Side-chain replacements in a minibinder against TsaE

The target is the tRNA threonylcarbamoyladenosine biosynthesis protein TsaE from Cardiobacterium: MQQNFDIATLELLDAAVAEIRQHTKNKVYYLEGPLGAGKTAFVRSWLRQAGYPGAVQSPTYALMHEYYIGQHTIIHADLYRLATADELLYLDVRDWETRATYIFIEWAQNGGDLLPKADVICQFSYQNGCRTLSVTDVPCGKSRY

The starting design is a 63-residue minibinder: MSEEIKEVLAKIREVDPELGQQLQAHLDEMERALKDPDNPSQAWYASELFEDVFEAAKFRLAQ

Predicted complex (target, then binder):
Amino acid sequence: MQQNFDIATLELLDAAVAEIRQHTKNKVYYLEGPLGAGKTAFVRSWLRQAGYPGAVQSPTYALMHEYYIGQHTIIHADLYRLATADELLYLDVRDWETRATYIFIEWAQNGGDLLPKADVICQFSYQNGCRTLSVTDVPCGKSRY
Amino acid sequence: MSEEIKEVLAKIREVDPELGQQLQAHLDEMERALKDPDNPSQAWYASELFEDVFEAAKFRLAQ
Repeated sequence: MQQNFDIATLELLDAAVAEIRQHTKNKVYYLEGPLGAGKTAFVRSWLRQAGYPGAVQSPTYALMHEYYIGQHTIIHADLYRLATADELLYLDVRDWETRATYIFIEWAQNGGDLLPKADVICQFSYQNGCRTLSVTDVPCGKSRY
Repeated sequence: MSEEIKEVLAKIREVDPELGQQLQAHLDEMERALKDPDNPSQAWYASELFEDVFEAAKFRLAQ
């Protein structure tokens, strides 16, 4: 199933996030698209709407941040600067699905087979000042147990 | 425009022209949004998006 959203404004981004958050079954989100297309802003909006009270920093330098909201753990990773997939082992990537309620991964193509498999692919586009988001559910079954 | 932004933009255009074009486009969008008093949430949004590209450009230059 695929849904398309205009995210040209903060209000439109927040509305898209609110709708996407209603799919409580989805855990692993790959965020794809060029720099500045809205990937980090999407996660900031998600965390704000989930009740996170603090500032949300971009994980580009740190590779990842963890956020705690009540009993929920949210992982936000940005693999833009990842030099080798083995760096993920130092981040305990094999434990992410066990300990996190939601996992958002920017630049997942850099992480290879060590990453948890996506439940959702979010494709961000930025062209001529227009920003759009396409959300595709990945079929659950053969690649997830 | 701050001196840091000018310096990064000048340098990134030489090293990574596509990222330089993206940085300029987001800078222009942020500056337009800051001049529009009727839409402060857009100024906030455009600034966040610019900062994402700016941090990536600084990282690229440190390589």

The binder's second helix meets target Gly36, Tyr126 and Arg131. Its third helix runs from target residues Ile7 to Leu13, past Arg44 and Leu35, to Tyr61, Tyr80 and Arg81. Every structure and binding outcome here is a computed prediction, not a measurement. Each round makes replacements in the current lead, which at first is the starting design.

1. Claim: Gln42→Val binds better than the current lead. Agree or disagree? Disagree; it is predicted to bind far worse. Binder Gln42, in the third helix, hydrogen-bonds to the backbone of target Ala8, whereas the variant cannot be placed reliably on the target. Valine's lack of a polar group and its poor fit to helices may both contribute.

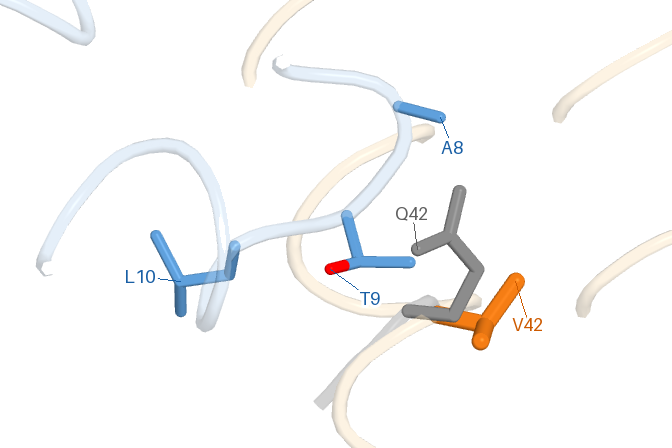
Gln42→Val near target Ala8, Thr9 and Leu10, with the old side chain gray, the new one orange and target residues blue. Each close-up shows one of several predicted models, with close polar atoms joined by dashes; the text goes by what most predictions agree on, which may be fewer bonds.

2. Is binding diminished by Leu49→Asn? No, predicted binding is about the same, and the lead stays. Midway along the third helix, leucine rests against target Arg131. Asparagine keeps that contact and adds target Gly36, while binder Tyr45 also reaches Arg131, all without evident benefit.

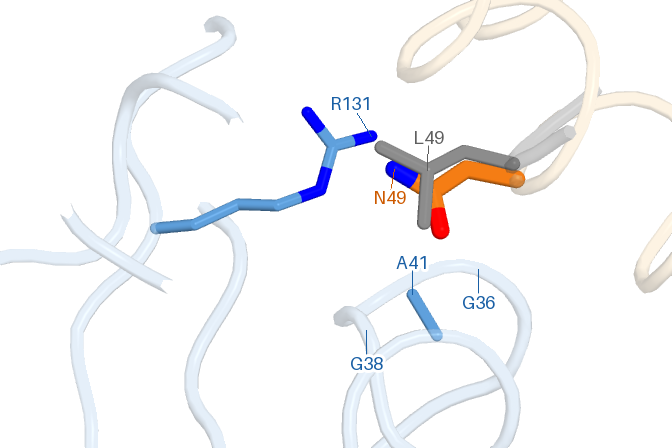
Leu49→Asn beside target Gly36 and Arg131.

3. If Tyr45→Phe were made, would binding suffer? Yes, it is expected to. Binder Tyr45 lies against target Ala8, Thr9, Leu10 and Leu13 and hydrogen-bonds to the Ile7 backbone. Phenylalanine keeps most of the packing, trading target Ala8 for Ala41, so the missing hydroxyl and its bond are the likely cost.

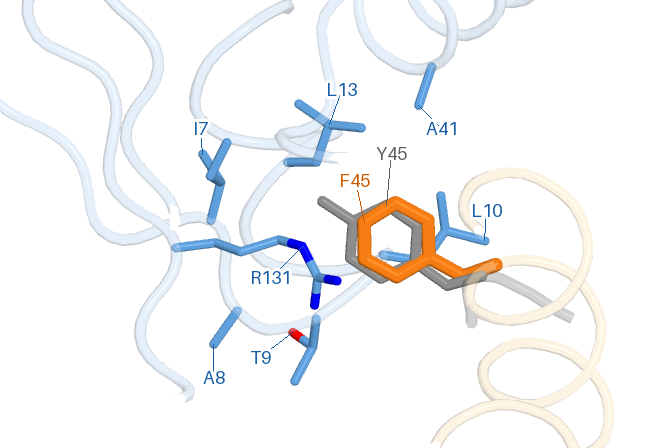
Tyr45→Phe among target Ile7, Leu10, Leu13 and Ala41.

4. I need a binder at least as good as the current lead. Does His26→Asp/Glu48→Asp clear that bar? No, it is predicted to fall far short. Binder His26 hydrogen-bonds to target Arg131 and the Gly36 backbone and touches Tyr126, while binder Glu48 leans on target Arg44. The variant has no dependable bound arrangement. The short aspartates may not reach these partners, but neither can be blamed alone.

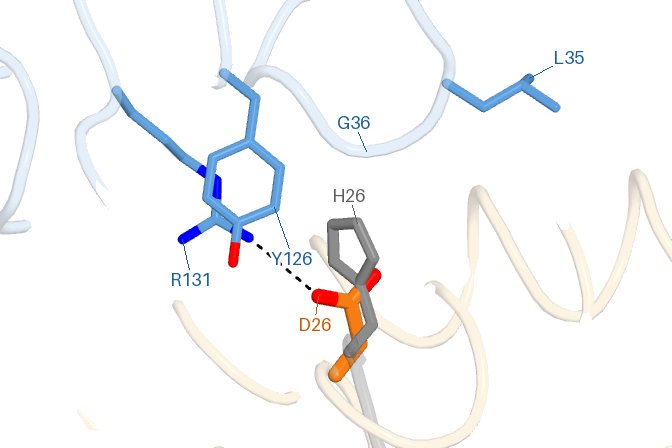
His26→Asp near target Gly36, Tyr126 and Arg131.

5. What is the verdict on Phe59→Gln? Detrimental, by prediction. Near the end of the third helix, phenylalanine contacts target Tyr61, Tyr80 and Arg81. Glutamine loses Tyr80, as does binder Ala56, which suggests that this aromatic patch prefers a nonpolar partner.

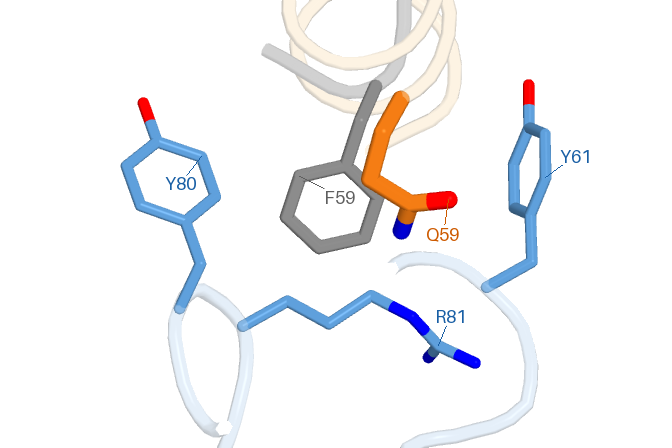
Phe59→Gln against target Tyr61, Tyr80 and Arg81.

6. Claim: Ala56→Asp improves on the current lead. Agree or disagree? Disagree; modelled binding is worse. Aspartate retains alanine's contacts with target Leu35 and Tyr80, adding a hydrogen bond to Tyr80 and a salt bridge with Arg81. However, binder Phe59 loses target Tyr80. That loss, plus the cost of stripping water from a charge, may outweigh the new bonds.

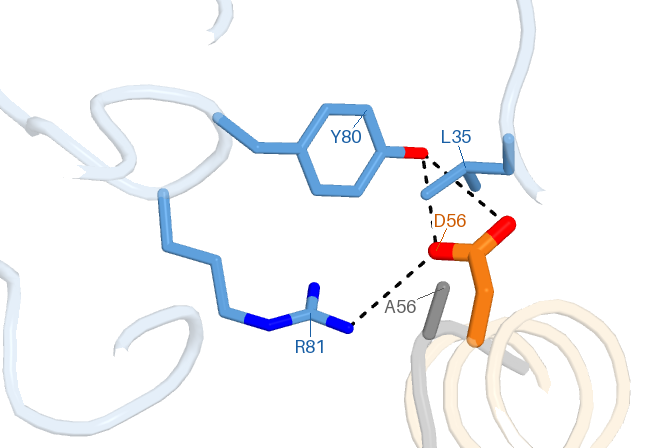
Ala56→Asp beside target Leu35, Tyr80 and Arg81.

7. Is binding diminished in the Glu29→Tyr/Tyr45→Asn variant? Yes, the predicted drop is large. Binder Glu29, in the second helix, hydrogen-bonds to target Tyr126 and pairs with Arg131, while binder Tyr45 covers the patch around target Leu10. No convincing complex emerges for the variant. Losing the ring at 45 is a plausible cause, though this round cannot separate the replacements.

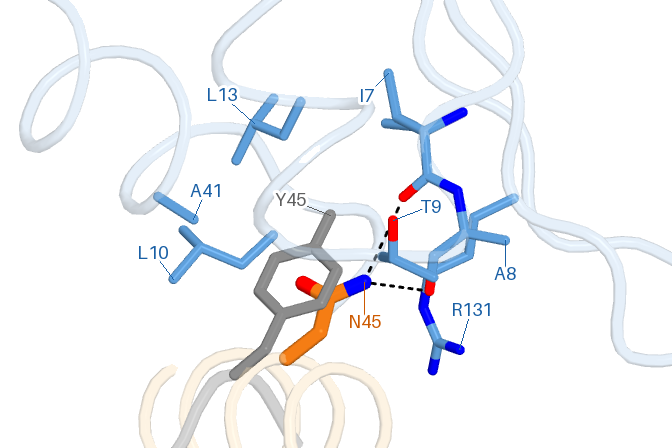
Tyr45→Asn among target Ile7, Thr9, Leu10 and Leu13.

8. If Trp44→Glu/Leu49→Asn were made, would binding suffer? No, it is predicted to improve, and this variant becomes the current lead. Binder position 44 only grazes target Leu10 before and after. Asn49 again touches target Gly36 as well as Arg131, and binder Ser41 gains contact with target Leu10. Since Leu49→Asn alone is neutral, Glu44 appears to matter, by itself or with Asn49, perhaps because an acid suits the nearby target arginines.

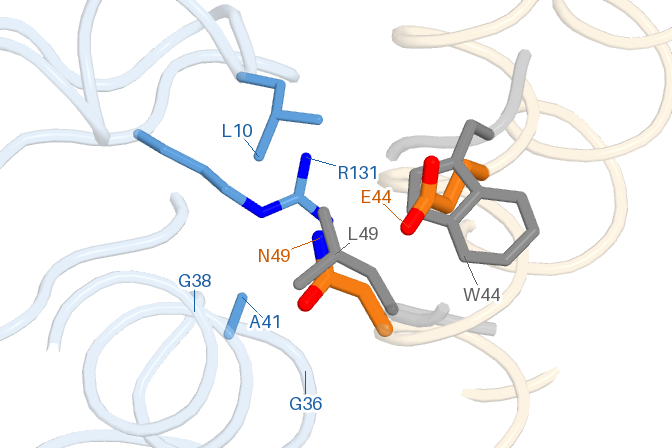
Trp44→Glu/Leu49→Asn with target Leu10, Gly36 and Arg131.

9. Does Glu48→Val clear the bar set by the current lead? Yes, it surpasses it in predicted binding and is carried forward. In the lead, binder Glu48 hydrogen-bonds to the backbone of target Ala41 and forms a salt bridge with target Arg44. Valine gives up both bonds but nestles against those residues and Thr40, while binder Gln42 loses its bond to target Ala8. Compact nonpolar packing seems to be worth more here than a charge pair.

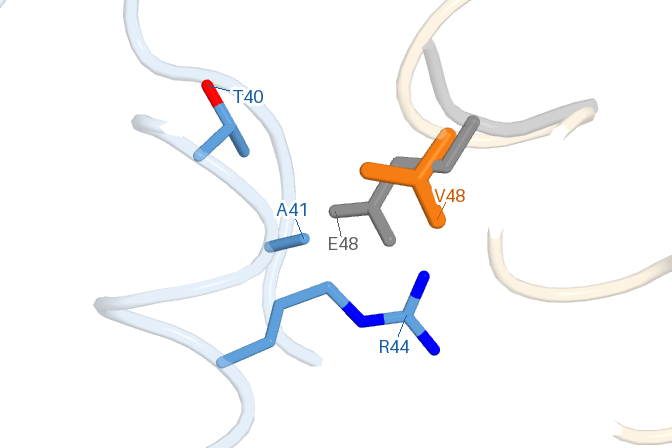
Glu48→Val against target Thr40, Ala41 and Arg44.

10. What is the verdict on Glu55→Asp? Neutral in the prediction, so Glu55 stays. In the current lead this third-helix glutamate has no lasting target contact. Aspartate touches target Thr60 and Tyr61, with a backbone hydrogen bond to the latter, but these additions bring no clear gain.

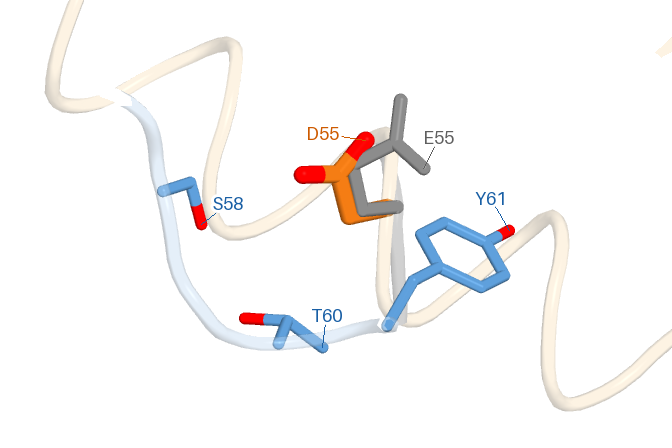
Glu55→Asp near target Ser58, Thr60 and Tyr61.

11. Claim: Gln42→Leu makes a better binder. Agree or disagree? Disagree; it is computed to bind worse than the lead. Glutamine now only brushes target Ala8, Thr9 and Leu10, and leucine holds no stable contact. So small a difference explains little, although both nonpolar replacements tried here fare poorly.

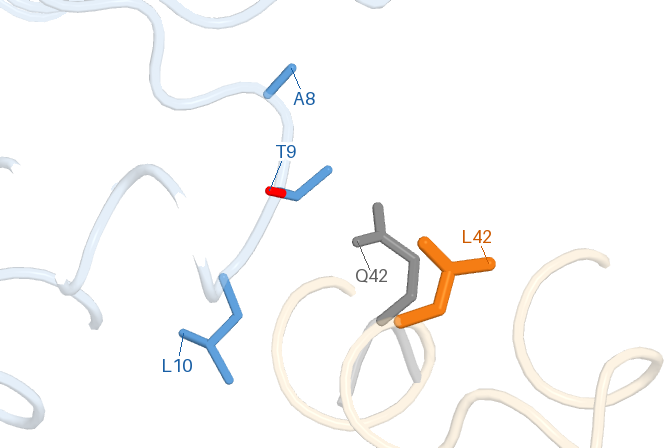
Gln42→Leu near target Ala8, Thr9 and Leu10.

12. Is binding diminished by Glu29→Ile/Phe59→Leu? No, it is predicted to stay about level, and the lead is unchanged. Isoleucine forfeits the bonds to target Tyr126 and Arg131, and binder His26 also loses its bond to Arg131. Leucine keeps target Tyr80 and Arg81 and adds Tyr61. Both replacements may be tolerated, or one may offset the other.

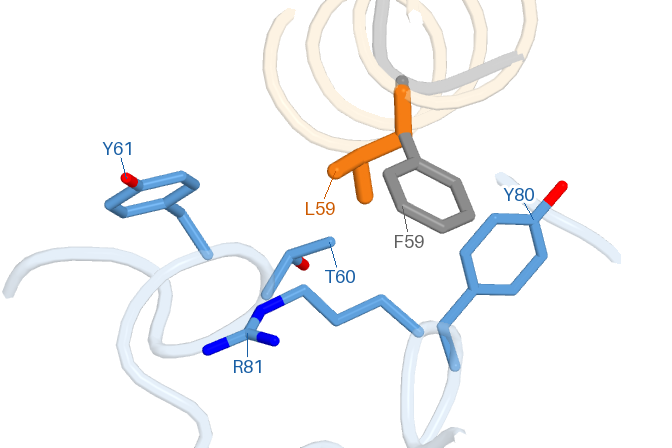
Phe59→Leu against target Tyr61, Tyr80 and Arg81.

13. Would binding suffer with Gln22→Trp? No, it is expected to hold steady, and the replacement is not kept. Glutamine, in the second helix, scarcely reaches target Leu35. Tryptophan hydrogen-bonds to that residue's backbone and lies against target Pro34 and Tyr126. The contacts do not explain why this brings no gain.

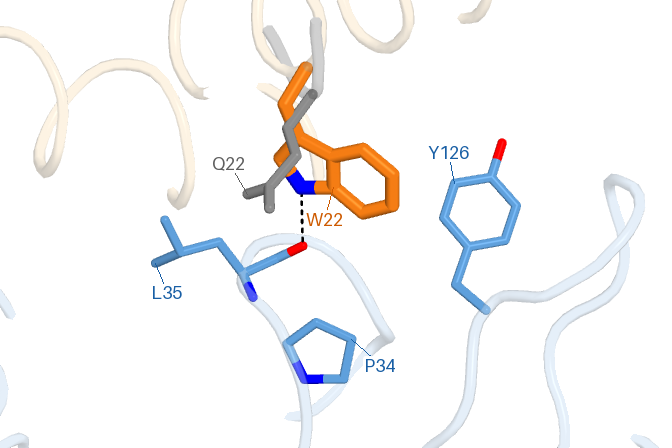
Gln22→Trp beside target Pro34, Leu35 and Tyr126.

14. I need a binder that at least matches the current lead. Does His26→Lys qualify? No, its predicted binding falls short. Lysine still touches target Gly36 and Tyr126 but lacks histidine's hydrogen bonds to Gly36 and Arg131. It also brings a positive charge close to that arginine, which probably adds repulsion.

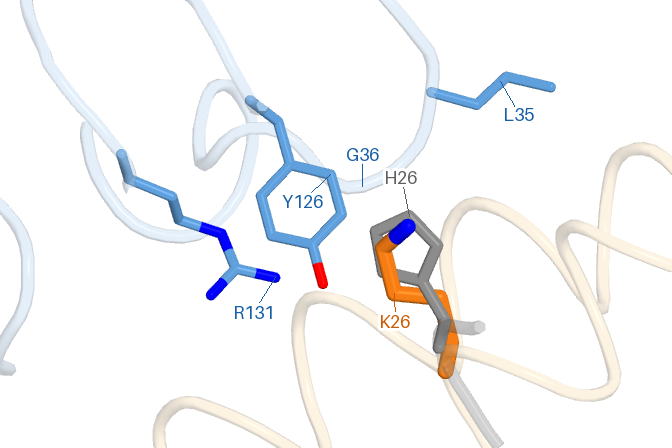
His26→Lys near target Gly36, Tyr126 and Arg131.

15. What is the verdict on Asn49→Ser? Strongly detrimental to predicted binding. Where asparagine rests against target Gly36 and Arg131, serine hydrogen-bonds to both. Binder Gln42 and Asp52 also gain bonds, to target Ala8 and Ser58 respectively. Binder His26 loses its bond to Arg131, but that happens in round 12 without net harm, so the contacts leave this large drop unexplained.

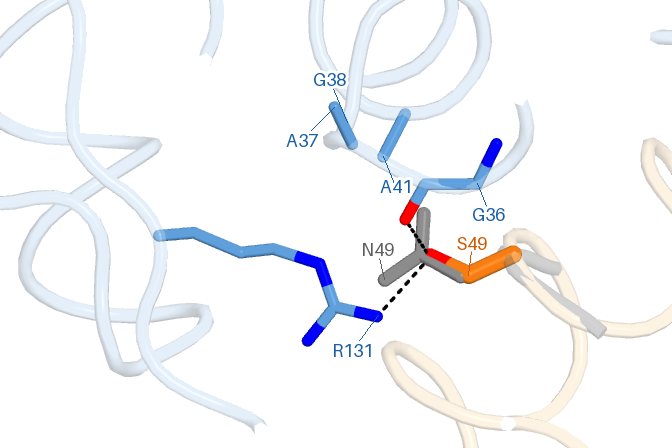
Asn49→Ser beside target Gly36 and Arg131.

16. Claim: Ala46→Met binds better than the current lead. Agree or disagree? Agree; it is predicted to bind better and becomes the lead. Alanine, in the third helix, makes no consistent target contact, whereas methionine reaches target Arg131. Binder Gln42 also regains its bond to the target Ala8 backbone. The long, flexible side chain plausibly fills unused space beside the arginine.

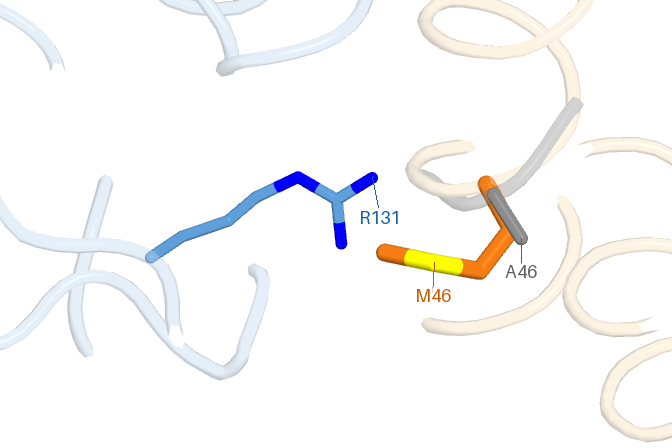
Ala46→Met beside target Arg131.

17. Is binding diminished in the Val48→Phe/Val53→Phe variant? Yes, modelled binding is diminished. The rings meet the same target residues as the valines: Thr40, Ala41 and Arg44 from position 48, and Leu35 from position 53. Binder Glu29 and Asp52 gain contacts, but His26 loses its bond to target Gly36, and binder Asn49 parts from target Gly36 and Arg131. Extra bulk at either position may shift the helices.

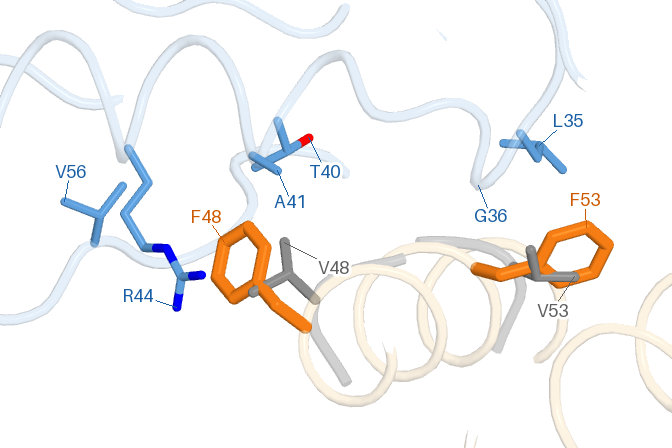
Val48→Phe/Val53→Phe with target Leu35, Thr40, Ala41 and Arg44.

The best design comes from round 16, carries Trp44→Glu/Ala46→Met/Glu48→Val/Leu49→Asn, and is predicted to bind far better than the start: MSEEIKEVLAKIREVDPELGQQLQAHLDEMERALKDPDNPSQAEYMSVNFEDVFEAAKFRLAQ

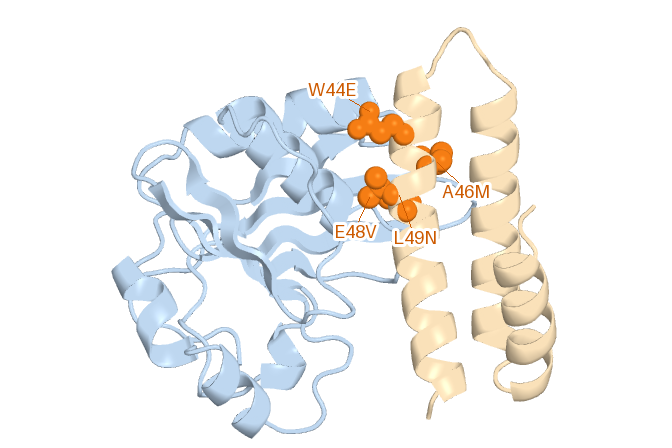
The final complex, with the target pale blue, the binder pale orange and side chains that differ from the start as orange spheres.

The predictions favor a binder that grips two target loops by their backbones, with Tyr45 and Gln42 bonding to target Ile7 and Ala8, and His26 bridging target Gly36 and Arg131. Around that arginine they favor methionine at binder position 46 and asparagine at 49, where leucine does about as well in the starting design. Glutamate suits binder position 44, forming salt bridges with target Arg44 and Arg48 in the confidently modelled final complex. Further along the helix, the predictions prefer compact nonpolar side chains at 48, 53 and 56 and a larger hydrophobic one at 59.

They weigh against valine or leucine at binder position 42, removing the hydroxyl at 45, lysine at 26, serine at 49, aspartate at 56, glutamine at 59, and paired phenylalanines at 48 and 53. Extra contacts from positions 22 and 55 bring no predicted gain, and a new hydrogen bond or salt bridge does not by itself signal a better design.